Q: The target is an ESX-1 secretion-associated protein from a Geodermatophilaceae bacterium.

Target sequence: MGAGDEVGVDTTAAERSGTETATLAERYAGISTSFQTEMSLLSDASCNEMPVASGALDYCADVVGQLTALQAHTSTLGASAVTAAADARRTDDEIGTGLASVYAA

Starting minibinder: SEIKKLIRFADIGEKFPEFLSKAKDKSPKEKKKLLMKALNRKEKELLSDGDEMIEPEKSVLKGLKQFKKKLEKS

Structure prediction before any mutation:
């Protein structure tokens, strides 16, 4: 929240949403790390039962790949939202069309 | 709406790590049973999005189903 009674509501809200999206990307990294740990321990604990050990490692690779792509996508989405809000705010010559036009798209 | 789906996916993912604490001292057979139960729960949570499932969810679901098939064969 900025100052006093009036804040750049649309622009500030967009920047907070972008920051929250970037924080979400960090959550995906943590999930990936925890998941890798669990699948490695499962593989080790399977006592060399090849289908379980192989399946856990294959599944881990698939999930980590998706979480990595999600992490990158989520970070870009947050950064793009912040940039779009800033650009809309800078283009004030188009009266009444700032964040509304970006948000309406 | 897009951000809400991403938050939900993270919420679902964060619940999976509890498997280790529940399976620590179990036999290989019981570990496999607990893992299958956890995978079934995760599958149900992913499917609850229905037609609004995002692409990463679809890909994880596909891999989850493949892993379940390997577990059933072992």
């Amino acid at each position: 929240m900025g100052a006093g009674d009036e804040v750049g509501v649309d622009t500030t809200a967009a920047e907070r949403s972008g920051t929250e999206t970037a924080t979400l990307a960090e959550r995906y990294a943590g999930i990936s790390t925890s998941f890798q740990t669990e699948m490695s321990l499962l593989s080790d604990a399977s006592c060399n039962e090849m289908p379980v050990a192989s399946g856990a490692l294959d599944y881990c690779a698939d999930v980590v790949g998706q979480l990595t792509a999600l992490q990158a996508h989520t970070s870009t989405l947050g950064a793009s939202a912040v940039t779009a809000a800033a650009d809309a705010r800078r283009t004030d010559d188009e009266i009444g069309t700032g964040l509304a036009s970006v948000y309406a798209a | 709406s897009e951000i809400k789906k991403l938050i939900r996916f993270a919420d679902i993912g964060e619940k999976f790590p509890e498997f280790l604490s529940k399976a620590k001292d179990k036999s290989p057979k019981e570990k496999k049973k607990l893992l299958m139960k956890a995978l079934n729960r995760k599958e149900k949570e992913l499917l609850s999005d229905g037609d609004e499932m995002i692409e990463p969810e679809k890909s994880v679901l596909k891999g989850l189903k493949q892993f379940k098939k390997k577990l059933e064969k072992s």

A: All structures and binding effects discussed here are predictions, not measurements.

Q: Might the first step, binder Glu14 to Lys, be expected to make binding poorer?

A: Yes, poorer binding is expected. Glu14, in helix 1, forms a salt bridge with target Arg27 and rests against Ile31. Lysine puts a positive charge near that arginine, so repulsion is plausible, though the variant cannot be placed reliably.

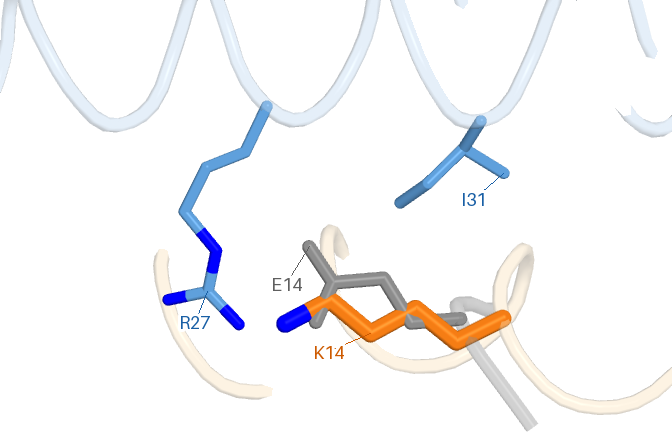
Glu14 to Lys is overlaid on the earlier pose, with the old side chain gray, the new one orange, and target Arg27 and Ile31 blue. Dashes in these pictures mark polar contacts in a single prediction; some don't hold up in repeat predictions, and the text doesn't count them.

Q: Does Glu14 to Val sacrifice binding strength?

A: Yes, predicted strength drops, and the pose is uncertain. Valine is uncharged, so losing the salt bridge to target Arg27 could explain both results without any repulsion.

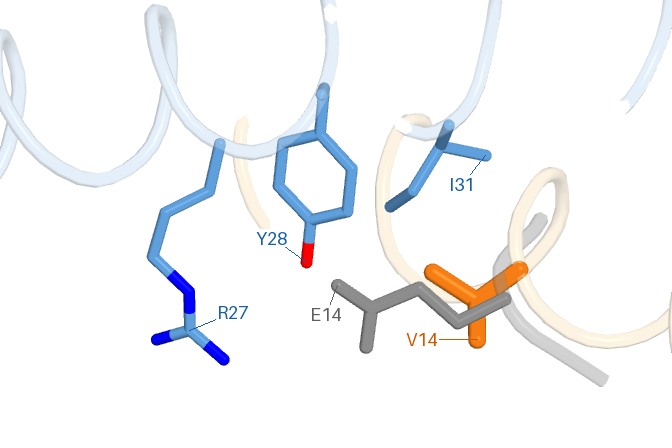
Glu14 to Val is shown with target Arg27, Tyr28 and Ile31.

Q: Does Pro56 to Arg undermine the baseline, the best design so far?

A: Yes, it undermines predicted binding. Pro56, in helix 3, sits against target Leu70. A long, charged side chain probably suits that hydrophobic spot less well than a compact ring, but no dependable structure confirms this.

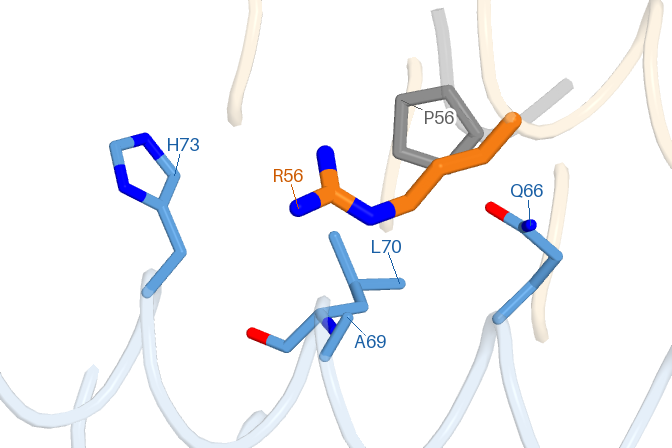
Pro56 to Arg is shown with target Gln66, Ala69, Leu70 and His73.

Q: Are Glu14 to Gln, Leu39 to Ile and Leu64 to Phe together predicted to strengthen or weaken binding?

A: To weaken it greatly, leaving the pose unresolved. Glutamine lacks the charge that pairs with target Arg27. Binder Leu39 in helix 2 grazes target Tyr59, and binder Leu64 in helix 3 packs against it, so reshaping them may add to the damage. Their shares cannot be separated.

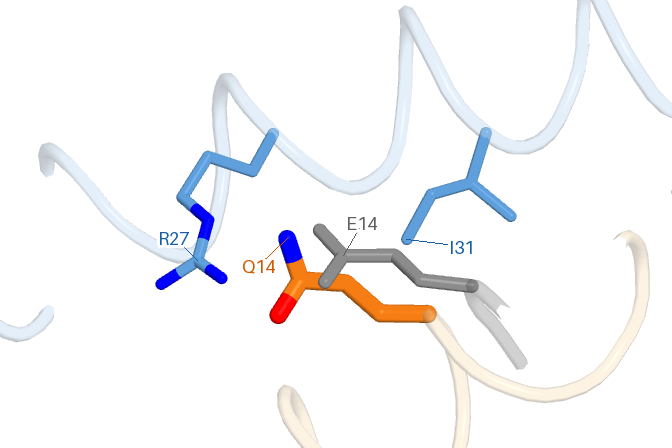
Glu14 to Gln is shown with target Arg27 and Ile31.

Q: Should Phe67 to Trp be considered a downgrade?

A: No, it is predicted to be a lateral move, and the baseline stays. The larger ring in helix 3 keeps phenylalanine's contacts with target Gly55, Ala56 and Tyr59, reaches Met39 and Leu42, and hydrogen-bonds to the backbone of Pro51. Helix 2 also gains contacts, while binder Val60 loses target Gln66. More contacts need not mean better binding.

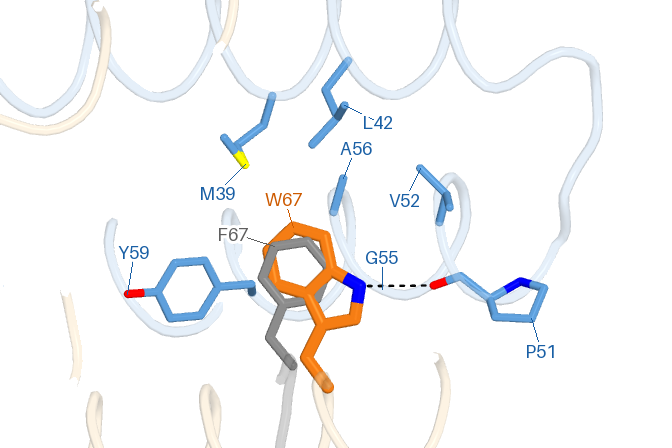
Phe67 to Trp is shown with target residues including Met39, Leu42, Pro51 and Tyr59.

Q: What is the predicted consequence of Leu39 to Gly?

A: Decline. Leucine only brushes target Tyr59, and the variant's placement is unclear, so contacts explain little. Flexible glycine may destabilize helix 2 or leave a gap within the binder.

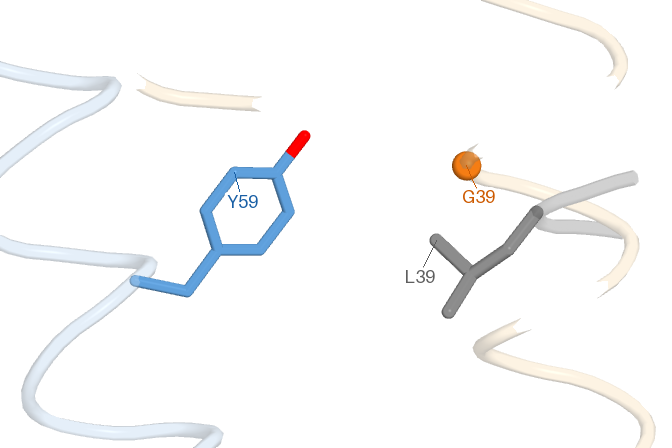
Leu39 to Gly is shown with target Tyr59.

Q: Might combining Leu6 to Trp, Ser59 to Asn and Gly63 to Trp make binding poorer?

A: Yes, poorer binding is expected. Leu6, in helix 1, touches target Leu24 and makes a backbone hydrogen bond to Tyr28. In helix 3, Ser59 meets target Gln66, while binder Gly63 skims target Tyr59 and Asp62. The tryptophans may crowd the interface, but the new pose is uncertain and no mutation is isolated.

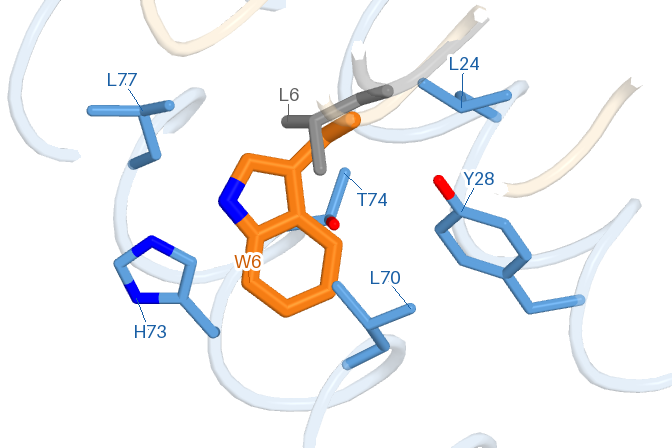
Leu6 to Trp is overlaid on the earlier pose near target Leu24, Tyr28, Leu70 and His73.

Q: Does combining Ala10 to Val, Phe67 to Leu and Lys70 to Leu sacrifice strength?

A: Yes, predicted strength is sacrificed, with no trustworthy pose. Valine adds branching where alanine meets target Tyr28. Binder position 67 loses its aromatic ring against target Tyr59, and position 70 loses the charge that pairs with target Asp58. Any of these could be responsible.

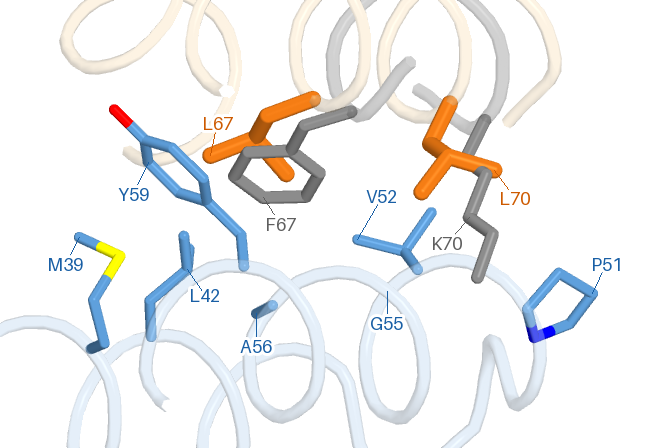
Phe67 to Leu and Lys70 to Leu are shown with target residues including Gly55, Ala56 and Tyr59.

Q: Does Pro17 to Ile undermine what the baseline does well?

A: No, it builds on it with a large predicted gain and becomes the baseline. Proline contacts target Ser34, whereas isoleucine also reaches Ile31 and Phe35. Elsewhere, binder Lys42 gains a hydrogen bond to target Tyr59, and binder Leu20 loses target Glu38. Isoleucine probably covers the hydrophobic patch better, and may steady helix 1 by supplying the backbone NH that proline lacks.

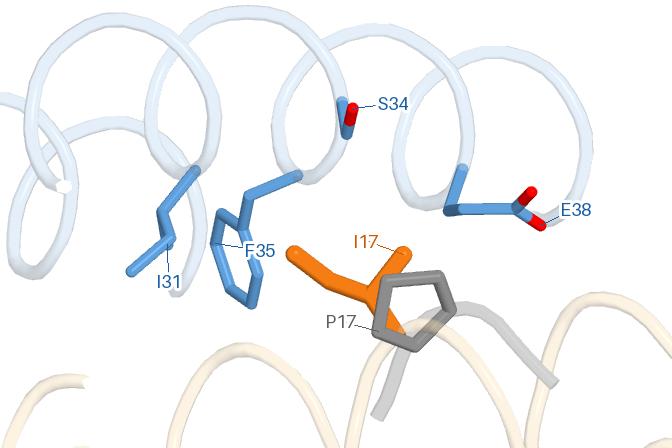
Pro17 to Ile is shown with target Ile31, Ser34, Phe35 and Glu38.

Q: Is Ile7 to Phe predicted to strengthen or weaken binding?

A: Neither, so isoleucine stays. This helix 1 position keeps target Leu24 and adds Glu20, but binder Leu6 loses its own contact with target Leu24, perhaps cancelling any benefit.

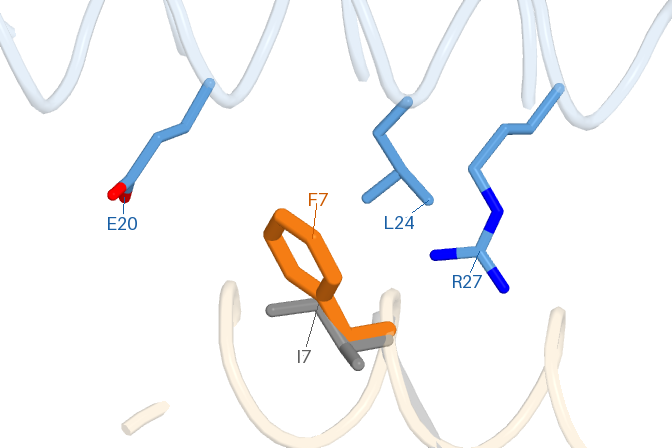
Ile7 to Phe is shown with target Glu20, Leu24 and Arg27.

Q: Would Ile3 to Asn count as a downgrade?

A: No, a sideways move is predicted, and it is not kept. Isoleucine lies against target Thr21, whereas asparagine hardly reaches Leu24, and binder Phe9 loses target Tyr28. The tip of helix 1 seems to contribute little.

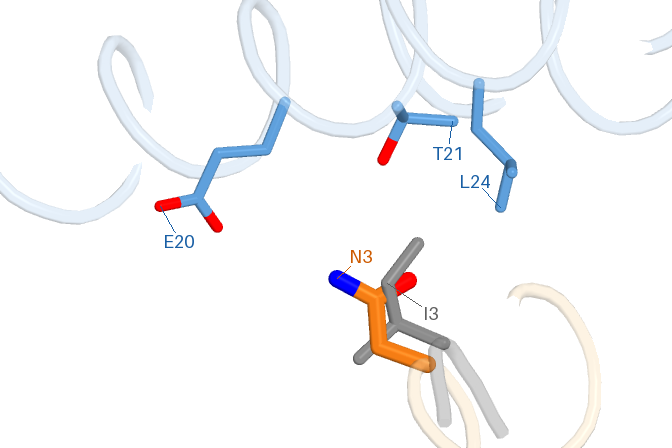
Ile3 to Asn is shown with target Glu20, Thr21 and Leu24.

Q: What effect is expected from Asp49 to Thr?

A: None. Neither side chain in helix 2 contacts the target consistently. Binder Ser59 gains a hydrogen bond to target Gln66, but the baseline stands.

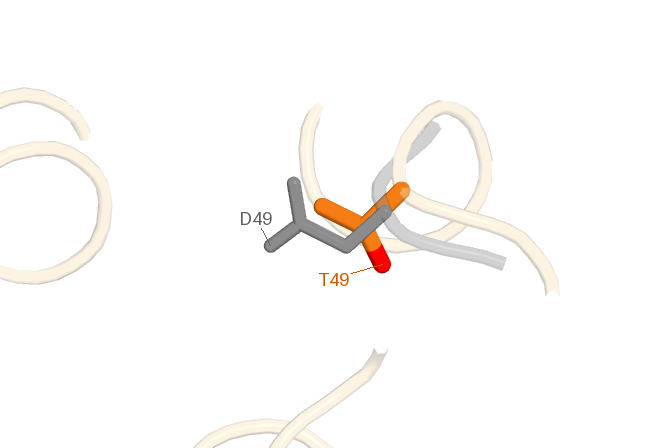
Asp49 to Thr is shown, with no target residue close enough to draw.

Q: Might the Ser59 to Lys variant bind more poorly?

A: No, similar binding is expected, and serine stays. Both residues lean on target Gln66, which may explain the tolerance, although binder Phe9 loses target Tyr28.

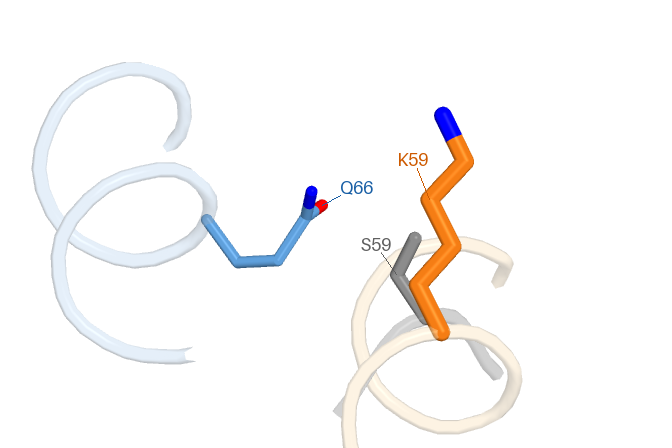
Ser59 to Lys is shown with target Gln66.

Q: Does Gly13 to Glu sacrifice strength?

A: No, predicted strength improves, and this step sets a new baseline. Glycine scarcely reaches target Ile31, while glutamate packs against it, though binder Leu39 loses target Tyr59. No salt bridge appears, so the gain may come from glutamate's nonpolar stem and its greater preference for a helix.

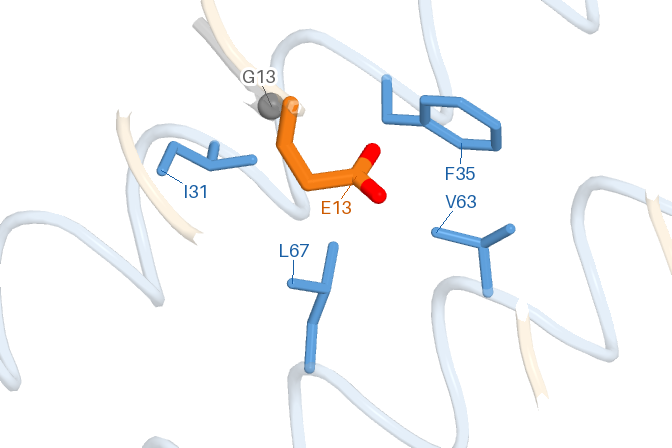
Gly13 to Glu is shown with target Ile31, Phe35, Val63 and Leu67.

Q: Do Lys32 to Arg, Ser48 to Ala and Ser59 to Lys together undermine that baseline?

A: No, predicted binding keeps pace, and none is carried forward. In helix 2, arginine touches target Val52 as lysine does, and position 48 has no steady partner either way. Position 59 still meets target Gln66 but gives up serine's hydrogen bond, which appears dispensable here.

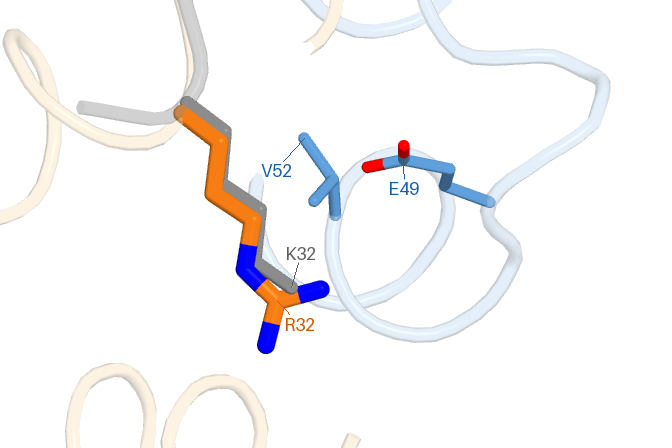
Lys32 to Arg is shown with target Glu49 and Val52.

Q: Should Ile7 to Lys strengthen or weaken binding?

A: Neither; predicted binding is about the same, so the baseline holds. Lysine retains target Leu24 and adds a salt bridge to Glu20. The cost of shedding water from both charges may offset their attraction.

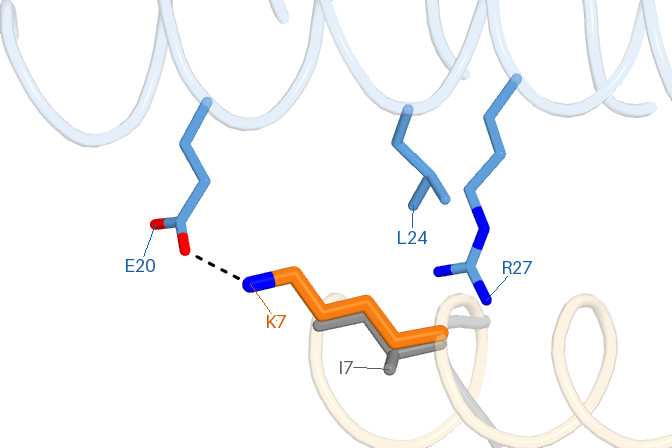
Ile7 to Lys is shown with target Glu20, Leu24 and Arg27.

Q: Is Pro28 to Ala a downgrade?

A: No, it is computed to be roughly equivalent, and proline remains. Either residue in helix 2 only grazes target Ala45, so replacing this proline adds no packing.

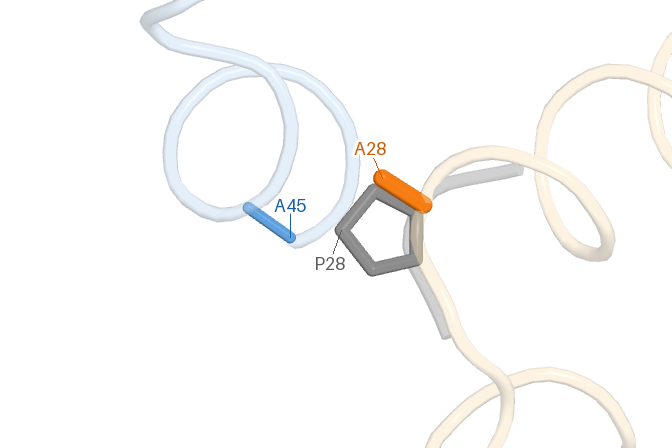
Pro28 to Ala is shown with target Ala45.

Q: What change is predicted for Leu35 to Met?

A: None. From helix 2, methionine keeps target Leu42 and adds Met39. Other contacts come and go, including a gain at target Glu38 and losses at Ala45 and Pro51. The trade appears even, and leucine stays.

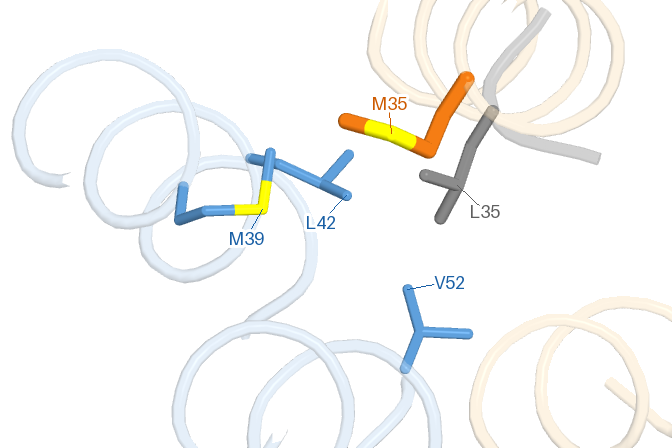
Leu35 to Met is shown with target Met39, Leu42 and Val52.

Q: Might Gly63 to Ser, Leu64 to Met and Leu71 to Ile together make binding poorer?

A: No, better binding is expected, and these helix 3 mutations join the baseline. Serine turns glycine's glancing contact into packing against target Tyr59 and Asp62, with a hydrogen bond to the latter. Methionine stays on target Tyr59, while isoleucine largely withdraws from Val52. Binder Leu39 regains target Tyr59, binder Lys70 gains target Pro51, and binder Lys32 loses target Val52. Serine's fit is a plausible contributor, but no variant isolates it.

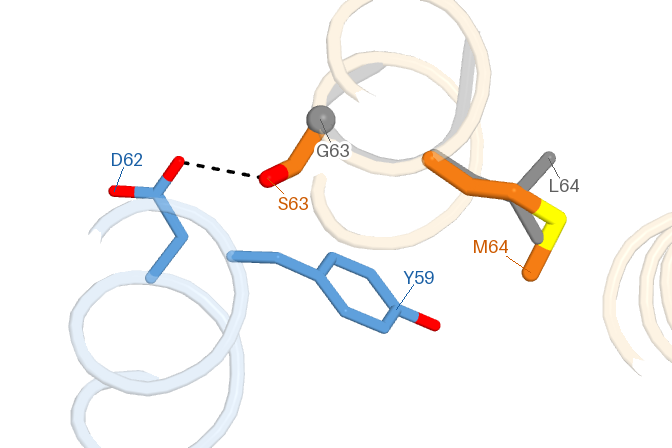
Gly63 to Ser and Leu64 to Met are shown with target Tyr59 and Asp62.

Q: Which design ranks best overall?

A: The one carrying Pro17 to Ile, Gly13 to Glu, Gly63 to Ser, Leu64 to Met and Leu71 to Ile. It is predicted to bind far better than the start, with a confidently modelled interface.

Its sequence: SEIKKLIRFADIEEKFIEFLSKAKDKSPKEKKKLLMKALNRKEKELLSDGDEMIEPEKSVLKSMKQFKKKIEKS

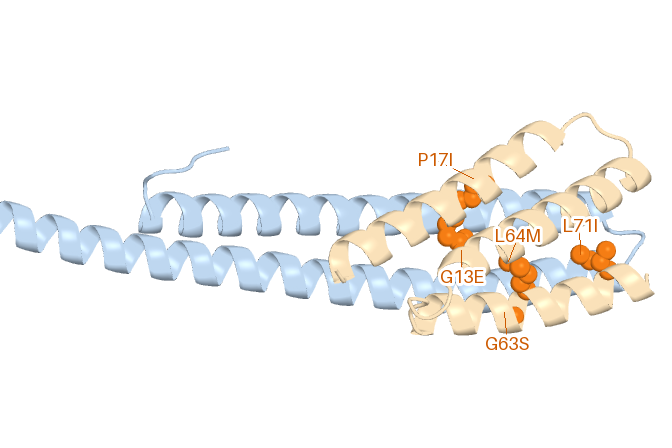
The whole complex is shown with the target pale blue, the binder pale orange, and side chains that differ from the start as orange spheres.

Q: What does this target want from a binder?

A: In helix 1, the predictions favor a hydrophobic Ile17 against target Ile31 and Phe35, a side chain at position 13 that reaches target Ile31, and a negative charge at 14 facing target Arg27.

In helix 3, they favor a compact Pro56 against target Leu70, and Ser63, Met64 and Ile71 as a set. An aromatic ring at 67 against target Tyr59 and a positive charge at 70 facing target Asp58 seem worth keeping, though their removal appears only in combination. Binder positions 3, 7, 28, 35, 49 and 59 accept the substitutions tried without clear gain.

The predictions argue against neutralizing or reversing the binder's charge at 14, and against proline at 17, glycine at 13 or 39, and arginine at 56. Less certainly, they also disfavor bulky tryptophans at 6 and 63.